# Minibinder design against a DUF3489 domain-containing protein

A helical face of small side chains, bordered by aromatic rings and positive charges, poses a mixed chemical problem: a binder has to cover nonpolar surface while accommodating polar groups close by. The site on this target, a DUF3489 domain-containing protein from Pseudomonadota, was of that kind.

Target sequence: MTKLGQIHALLASPSGASLATLCDATGWQSHSVRAALTGLRKGGKVIEKSKGEDGTTLYRLVAKTEAGQ

Starting minibinder, 83 residues: SNEDRYSAAEFLEMLEELFDDEDEEDPFIGEMKRLLKRVVKGGDPEAKREFKRYLREGFSDVVEEDDADKVADRLIERIAKRN

Backbone model:
């Protein structure tokens, strides 16, 4: 599985993923992962950001029907 | 061409969008934006060298080194045209 595929899979999980989790899974630097998130958005994916209890940003893919009406 | 790498054109578009994100708080991206402003506003050759170095070293996971330099030049040109 490609690194981009790993990112996509982690983002698709119900809880999504933190940047640290994405970096650990891929071995990529944080700004490379951020660029990949941008690439997914340009490809039509909707990625939401949320904050965990400790202030950690979580990224999660959102289904189009959930995100919009 | 590589499974995990973007073409120069793809990467340029991705960087423009990444740099336009006002909510982005990554310190590495922040420093690149600062250097880019010095290049665009003042034509600072040292800032340009550092910006290219950040791009080559920081995005080696996702773009070829030669493409990173081309993207840097194209991005500087596009930003200068906006202003």
């Amino acid at each position: 599985m490609t690194k981009l595929g790993q990112i996509h899979a982690l983002l698709a999980s119900p809880s999504g993923a933190s940047l640290a989790t994405l970096c650990d899974a891929t071995g990529w630097q944080s700004h490379s992962v951020r660029a990949a998130l941008t690439g997914l958005r340009k490809g039509g994916k909707v990625i939401e950001k949320s904050k965990g209890e400790d202030g950690t940003t979580l990224y999660r893919l959102v289904a189009k029907t959930e995100a919009g009406q | 061409s590589n499974e995990d790498r973007y073409s120069a054109a793809e990467f340029l578009e991705m960087l423009e969008e990444l740099f336009d994100d006002e909510d982005e708080e990554d310190p590495f991206i922040g420093e690149m934006k600062r250097l880019l402003k010095r290049v665009v506003k003042g034509g600072d050759p040292e800032a340009k060298r550092e910006f290219k170095r950040y791009l080559r070293e920081g995005f080696s996971d996702v773009v070829e080194e030669d493409d990173a330099d081309k993207v840097a030049d194209r991005l500087i040109e596009r930003i200068a045209k906006r202003n």

All structures and binding outcomes here were computed, so they are plausible guesses rather than measurements. In each round, a script made one or more replacements in the incumbent, the best design up to that point.

## Round 1: M14I

Met14, in the binder's first helix, lay against target Ala35, Thr38 and Gly39. Compared with the incumbent, M14I was predicted to bind far more strongly, and it was kept. Isoleucine covered the same residues, and binder Ile29 gained contact with target Arg34. The stiffer, branched side chain probably fitted this patch more snugly.

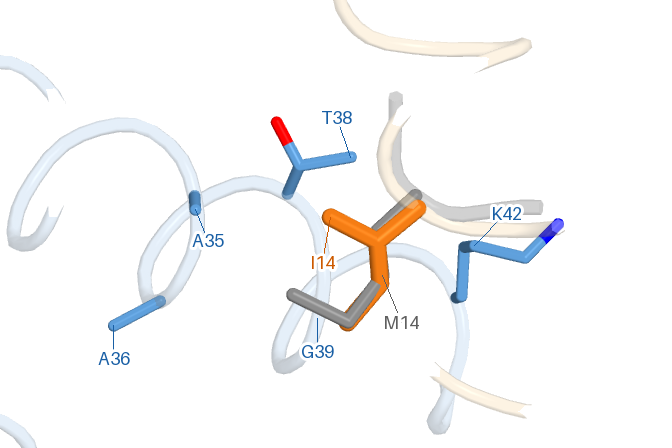
M14I beside target Ala35, Ala36, Thr38, Gly39 and Lys42, with the old side chain gray, the new one orange and target residues blue. The close-ups each come from a single predicted structure, whose polar contacts are dashed; the text goes by what most predictions agree on, which may be fewer bonds.

## Round 2: E24S

Glu24, in a binder loop, rested against target Arg34 and formed a salt bridge with it. E24S was expected to leave affinity about intact, and the incumbent stayed. Serine only grazed the arginine, suggesting that this salt bridge brought little net benefit.

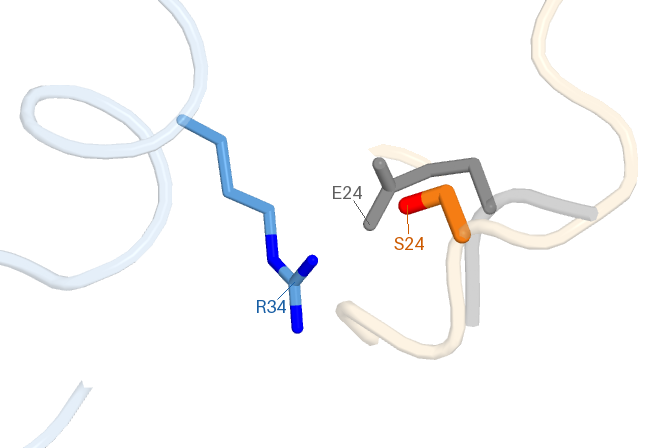
E24S beside target Arg34.

## Round 3: L18S

Leu18, in the binder's first helix, touched target Ala35. With the binder carrying L18S, predicted affinity fell, and leucine was retained. Serine merely brushed target Thr38, and binder Ile29 lost contact with target Arg34. A small polar group probably left this surface poorly covered.

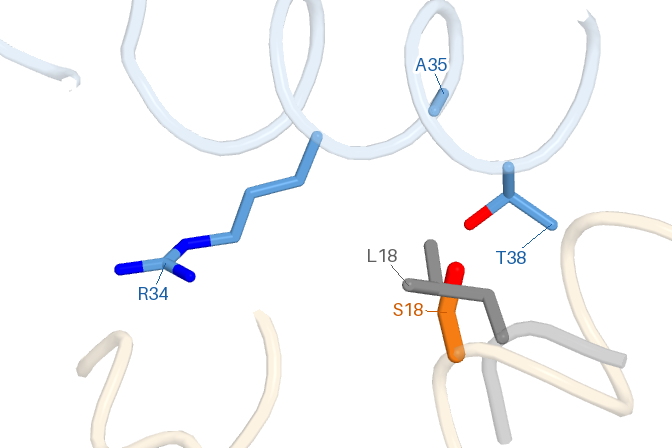
L18S with target Arg34, Ala35 and Thr38.

## Round 4: D61P

Binder loop residue Asp61 touched target Trp28 and Ser32, hydrogen bonding to that serine and to the target's Gln29 backbone. The D61P variant was modelled as engaging the target more strongly and became the incumbent. Proline kept only the tryptophan contact, while binder Glu3 gained one with target Thr2. The aspartate's hydrogen bonds may not have repaid the cost of stripping water from its charge.

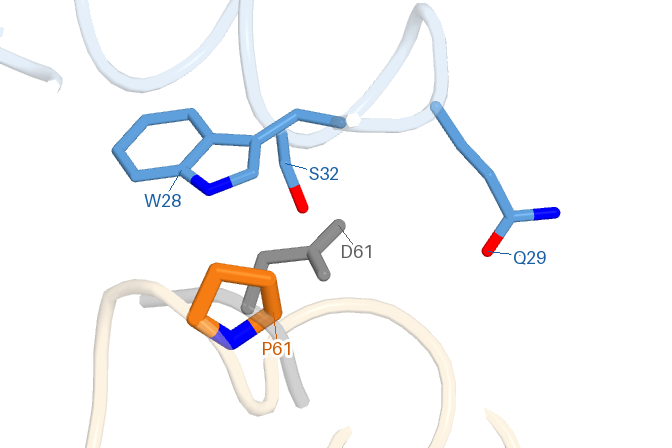
D61P with target Trp28, Gln29 and Ser32.

## Round 5: E13L, E24L and P61I

The binder's first-helix Glu13 touched target Lys42, its Glu24 paired with target Arg34, and its Pro61 met target Trp28. The model said that E13L, E24L and P61I together weakened the interface, so none was kept. Each new side chain retained its partner, but the salt bridge from position 24 disappeared. Serine had given that up harmlessly, so the contacts did not explain the decline, and no single replacement could be blamed.

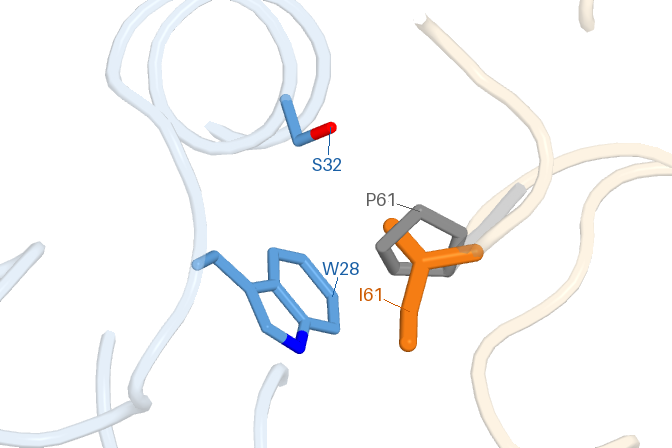
P61I with target Trp28 and Ser32.

## Round 6: D26N

Binder loop residue Asp26 hydrogen bonded to target Ser30, touched target His31 and Arg34, and formed a salt bridge with the arginine. Under D26N, computed affinity went down, and aspartate stayed. Asparagine preserved only the hydrogen bond. Because the two side chains are similar in size, the missing charge was the likely cause.

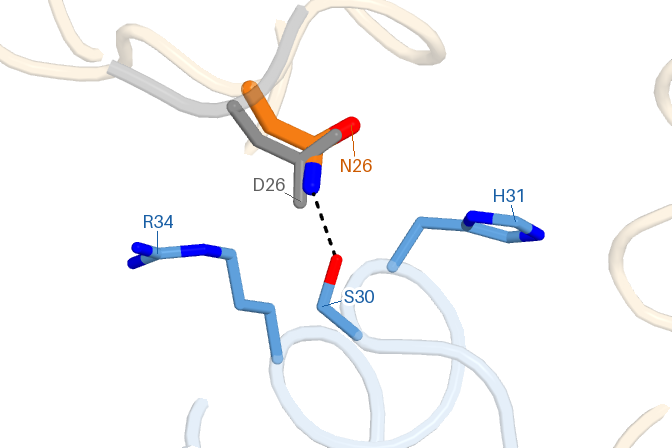
D26N with target Ser30, His31 and Arg34.

## Round 7: I14D

Binder Ile14 covered target Ala35, Thr38 and Gly39. Against the incumbent, I14D was predicted to be far weaker and was discarded. The binder could no longer be placed reliably on the target, so no new contacts could be read. Burying a carboxylate against this largely nonpolar patch was probably too costly.

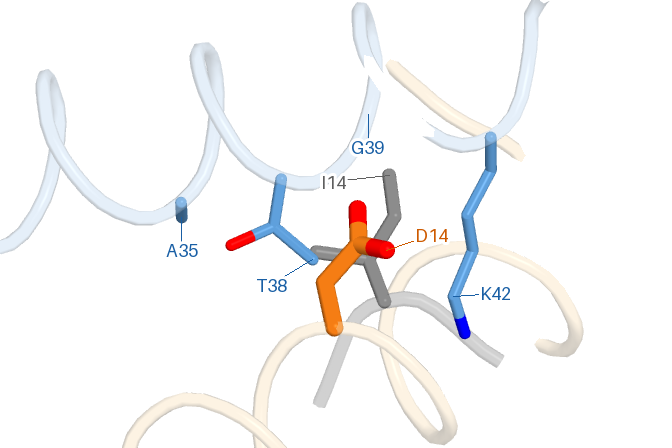
I14D with target Ala35, Thr38, Gly39 and Lys42.

## Round 8: F28A

Phe28, in the binder's second helix, leaned on target His31. F28A was expected to lower affinity and was dropped. Alanine still reached the histidine, but a methyl group presumably covered less of it than an aromatic ring had.

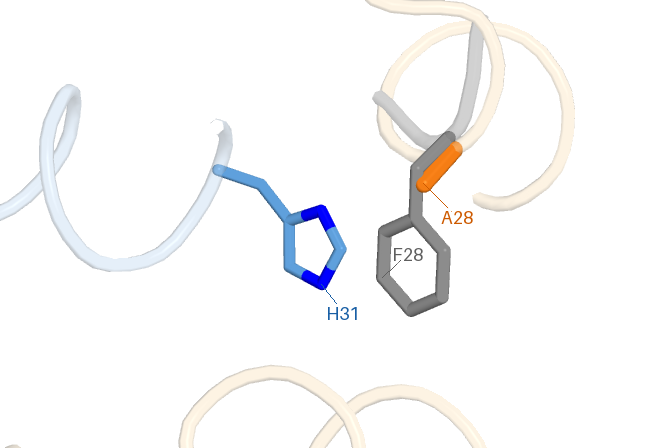
F28A beside target His31.

## Round 9: E24V

Binder Glu24 still lay along target Arg34 in a salt bridge. When the binder carried E24V, predicted affinity rose, and the replacement was adopted. Valine kept the contact without the charge pairing. Since serine had made no clear difference, the gain probably came from compact nonpolar packing, which the hydrocarbon stem of an arginine can support.

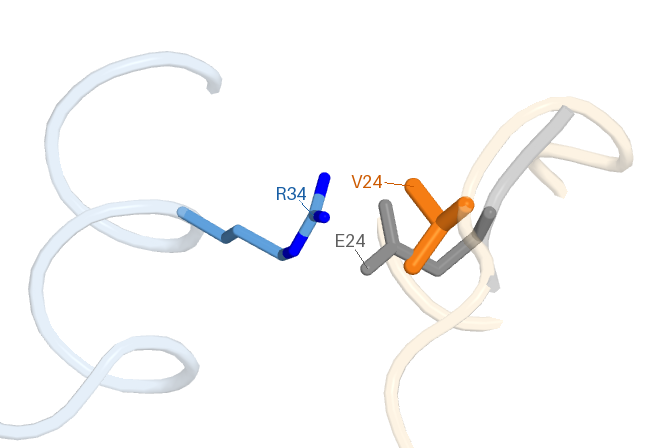
E24V beside target Arg34.

## Round 10: F11M

Phe11, in the binder's first helix, made only glancing contact with target Ala35. The F11M variant was predicted to engage the target about as strongly as the incumbent and was not adopted. Methionine was similarly peripheral, although binder Tyr6 gained contact with target Leu4. Either hydrophobic side chain seemed adequate here.

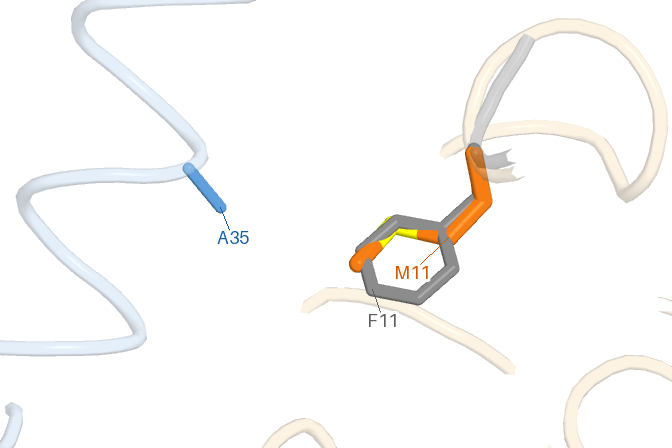
F11M near target Ala35.

## Round 11: I29F

Ile29, in the binder's second helix, touched target His31. According to the model, I29F greatly weakened the interface, so isoleucine stayed. Phenylalanine still met the histidine, and binder Leu18 and Pro61 gained contacts with target Thr38 and Ser32, respectively. However, binder Asp26 lost both its packing and its salt bridge with target Arg34. The larger ring may have pushed that pair apart.

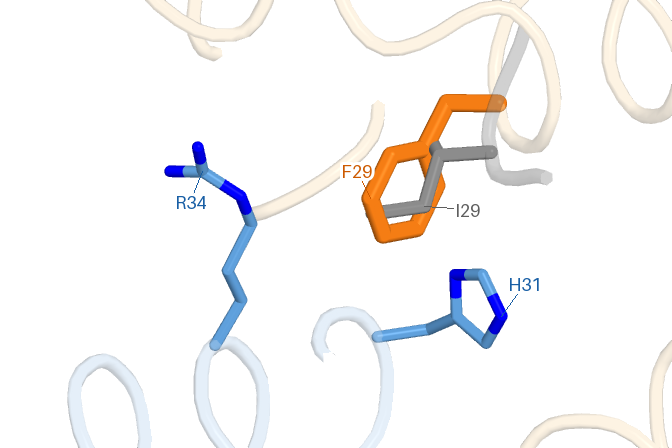
I29F with target His31 and Arg34.

## Round 12: D26Q

Binder Asp26 held target Ser30 by a hydrogen bond and target Arg34 by packing and a salt bridge. Under D26Q, predicted affinity went down sharply, and the variant was rejected. Like asparagine, glutamine retained only the serine bond. This again pointed to charge, with the extra length perhaps adding a penalty.

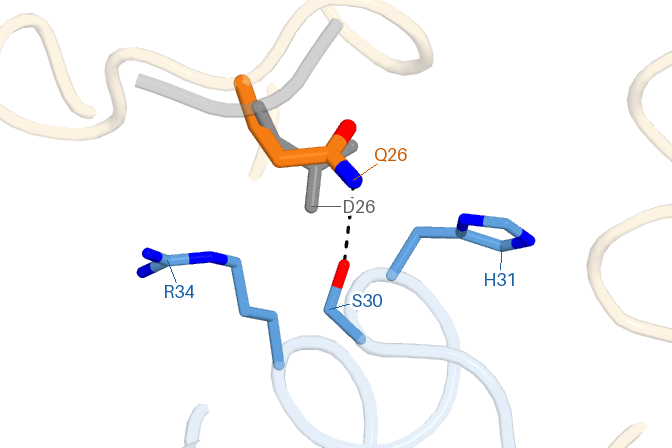
D26Q with target Ser30, His31 and Arg34.

## Round 13: F59Y

Phe59, in the binder's third helix, sat against target His31, Ser32 and Ala35. In computed binding, F59Y was roughly equivalent to the incumbent, which stayed. Tyrosine kept those contacts and hydrogen bonded to the histidine's backbone. Binder Asp4, Asp26 and Ile29 also gained contacts with target Thr2, His31 and Arg34, respectively. The cost of dehydrating the hydroxyl may have offset these additions.

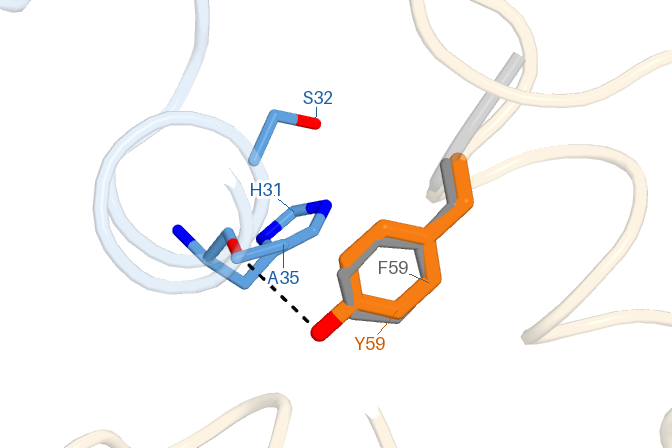
F59Y with target His31, Ser32 and Ala35.

## Round 14: E17A, F59Y and D66R

The binder's first-helix Glu17 touched target Thr38 and formed a salt bridge with target Lys42. Binder Phe59 sat as before, and Asp66, in the fourth helix, had no lasting target contact. Together, E17A, F59Y and D66R were expected to leave affinity about unchanged, and none was kept.

Alanine scarcely reached the glutamate's partners, tyrosine repeated its backbone bond, and arginine found no steady partner. Binder Asp26 and Ile29 again gained contacts with target His31 and Arg34. The lost salt bridge appeared dispensable, though compensation among the replacements remained possible.

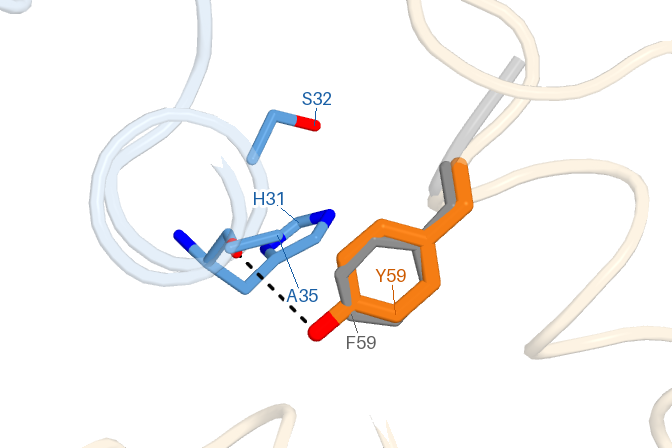
The F59Y replacement beside target His31, Ser32 and Ala35.

## Round 15: K48R

Lys48, in the binder's third helix, made no persistent target contact. With K48R in place, predicted affinity held steady, and lysine was retained. Arginine also stayed clear of the target, so this charge-preserving swap probably had little to act on.

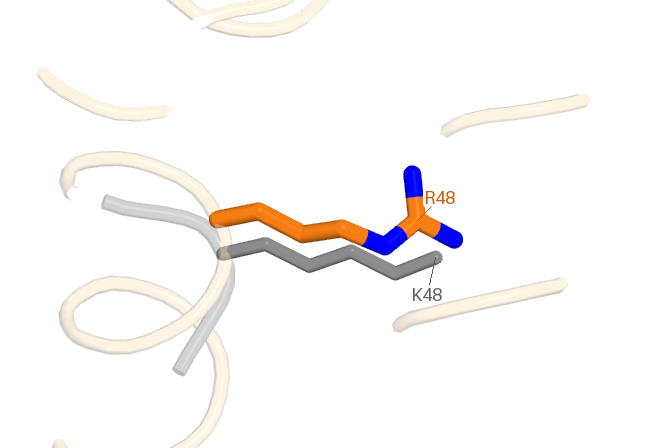
K48R, with no target residue near enough to draw.

## Round 16: L12V, P45R and V62L

Binder Leu12 and Pro45, in the first and third helices, lacked stable target contacts, while loop residue Val62 touched target Trp28. The variant with L12V, P45R and V62L was modelled as engaging the target more strongly, and all three were carried forward.

Binder Leu62 spanned target Trp28, Ser32 and Ala35, while the other two new residues remained off the interface. Binder Tyr6, Phe11 and Asp26 gained contacts with target Leu4, Ala35 and His31, respectively. Leucine's longer reach was one possible contributor, but no variant separated the three effects.

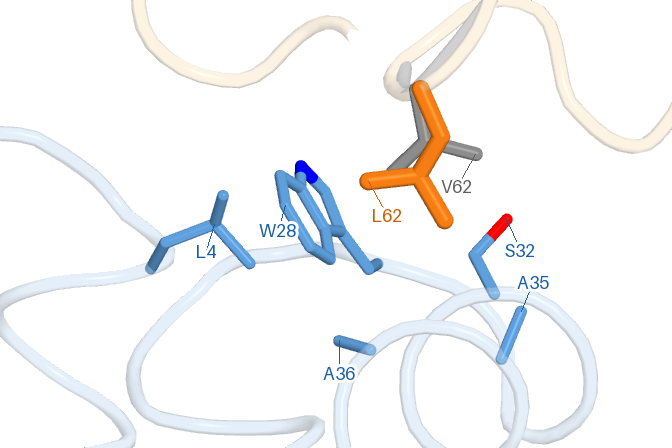
V62L with target Leu4, Trp28, Ser32, Ala35 and Ala36.

## Round 17: D4N

Binder loop residue Asp4 touched target Thr2, Lys3, Leu4 and Trp28, hydrogen bonding to the lysine and leucine backbones. The model indicated that D4N weakened the interface, and aspartate stayed. Asparagine kept the hydrogen bonds but lost its packing against the threonine and leucine. A negative charge probably better suited the start of this target helix, where backbone NH groups lie exposed.

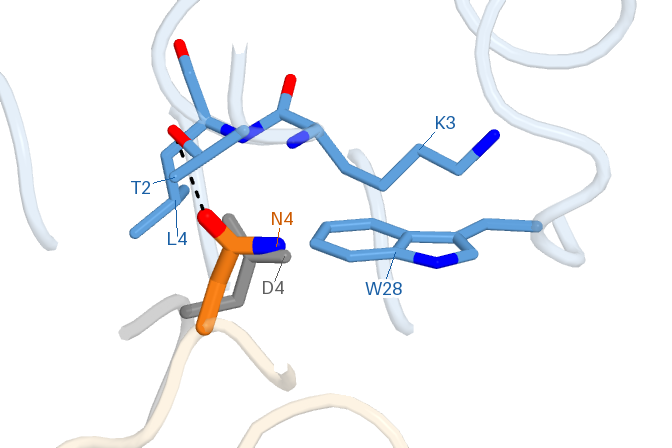
D4N with target Thr2, Lys3, Leu4 and Trp28.

## Round 18: P61Q

Binder Pro61 rested on target Trp28. Under P61Q, computed affinity held about level, and proline stayed. Glutamine kept that contact, although binder Ile29 and Leu62 lost theirs with target Arg34 and Ala35, respectively. This tolerance suggested that D61P had owed more to removing aspartate than to proline's rigidity.

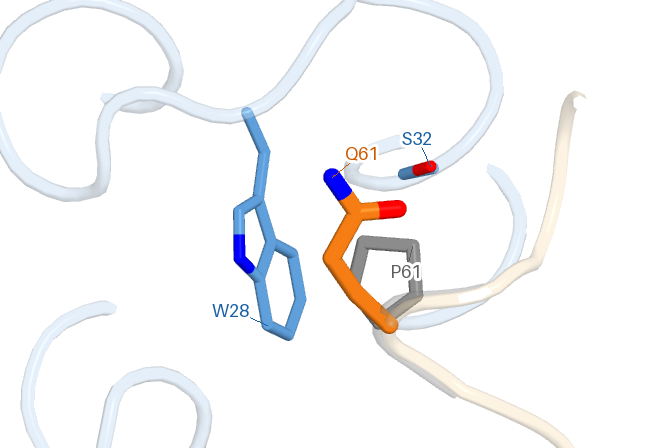
P61Q with target Trp28 and Ser32.

## The resulting design

The best design carried L12V, M14I, E24V, P45R, D61P and V62L. It was predicted to bind far better than the starting design, with a confidently modelled interface.

Final sequence: SNEDRYSAAEFVEILEELFDDEDVEDPFIGEMKRLLKRVVKGGDREAKREFKRYLREGFSPLVEEDDADKVADRLIERIAKRN

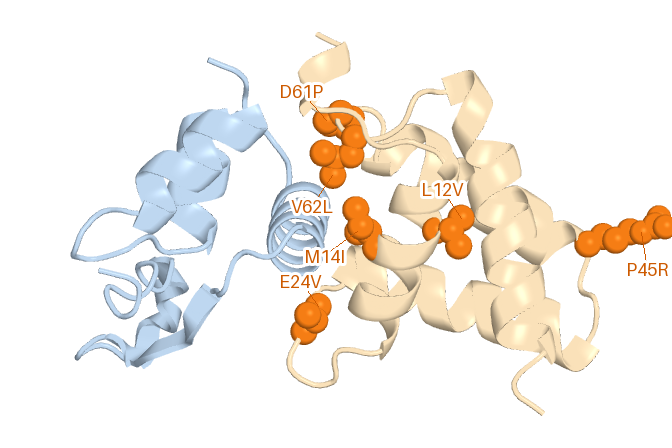
The whole final complex, with the target pale blue, the binder pale orange and side chains that differ from the start as orange spheres.

## What this target wants from a binder

The predictions favored nonpolar cover along the target helix: binder Ile14 over target Ala35, Thr38 and Gly39, binder Leu18 alongside, and a compact Val24 against target Arg34. Around target His31, they favored binder Phe28 and Ile29, with either phenylalanine or tyrosine at position 59. Near target Trp28, they preferred proline or glutamine to aspartate at binder position 61, while Leu62 was supported only as part of a combination.

Negative charge was favored at binder Asp4, facing the start of a target helix, and at binder Asp26, facing target Ser30 and Arg34. The predictions argued against amides in place of either aspartate, an acid at binder position 14, small side chains at 18 or 28, and a bulky ring at 29.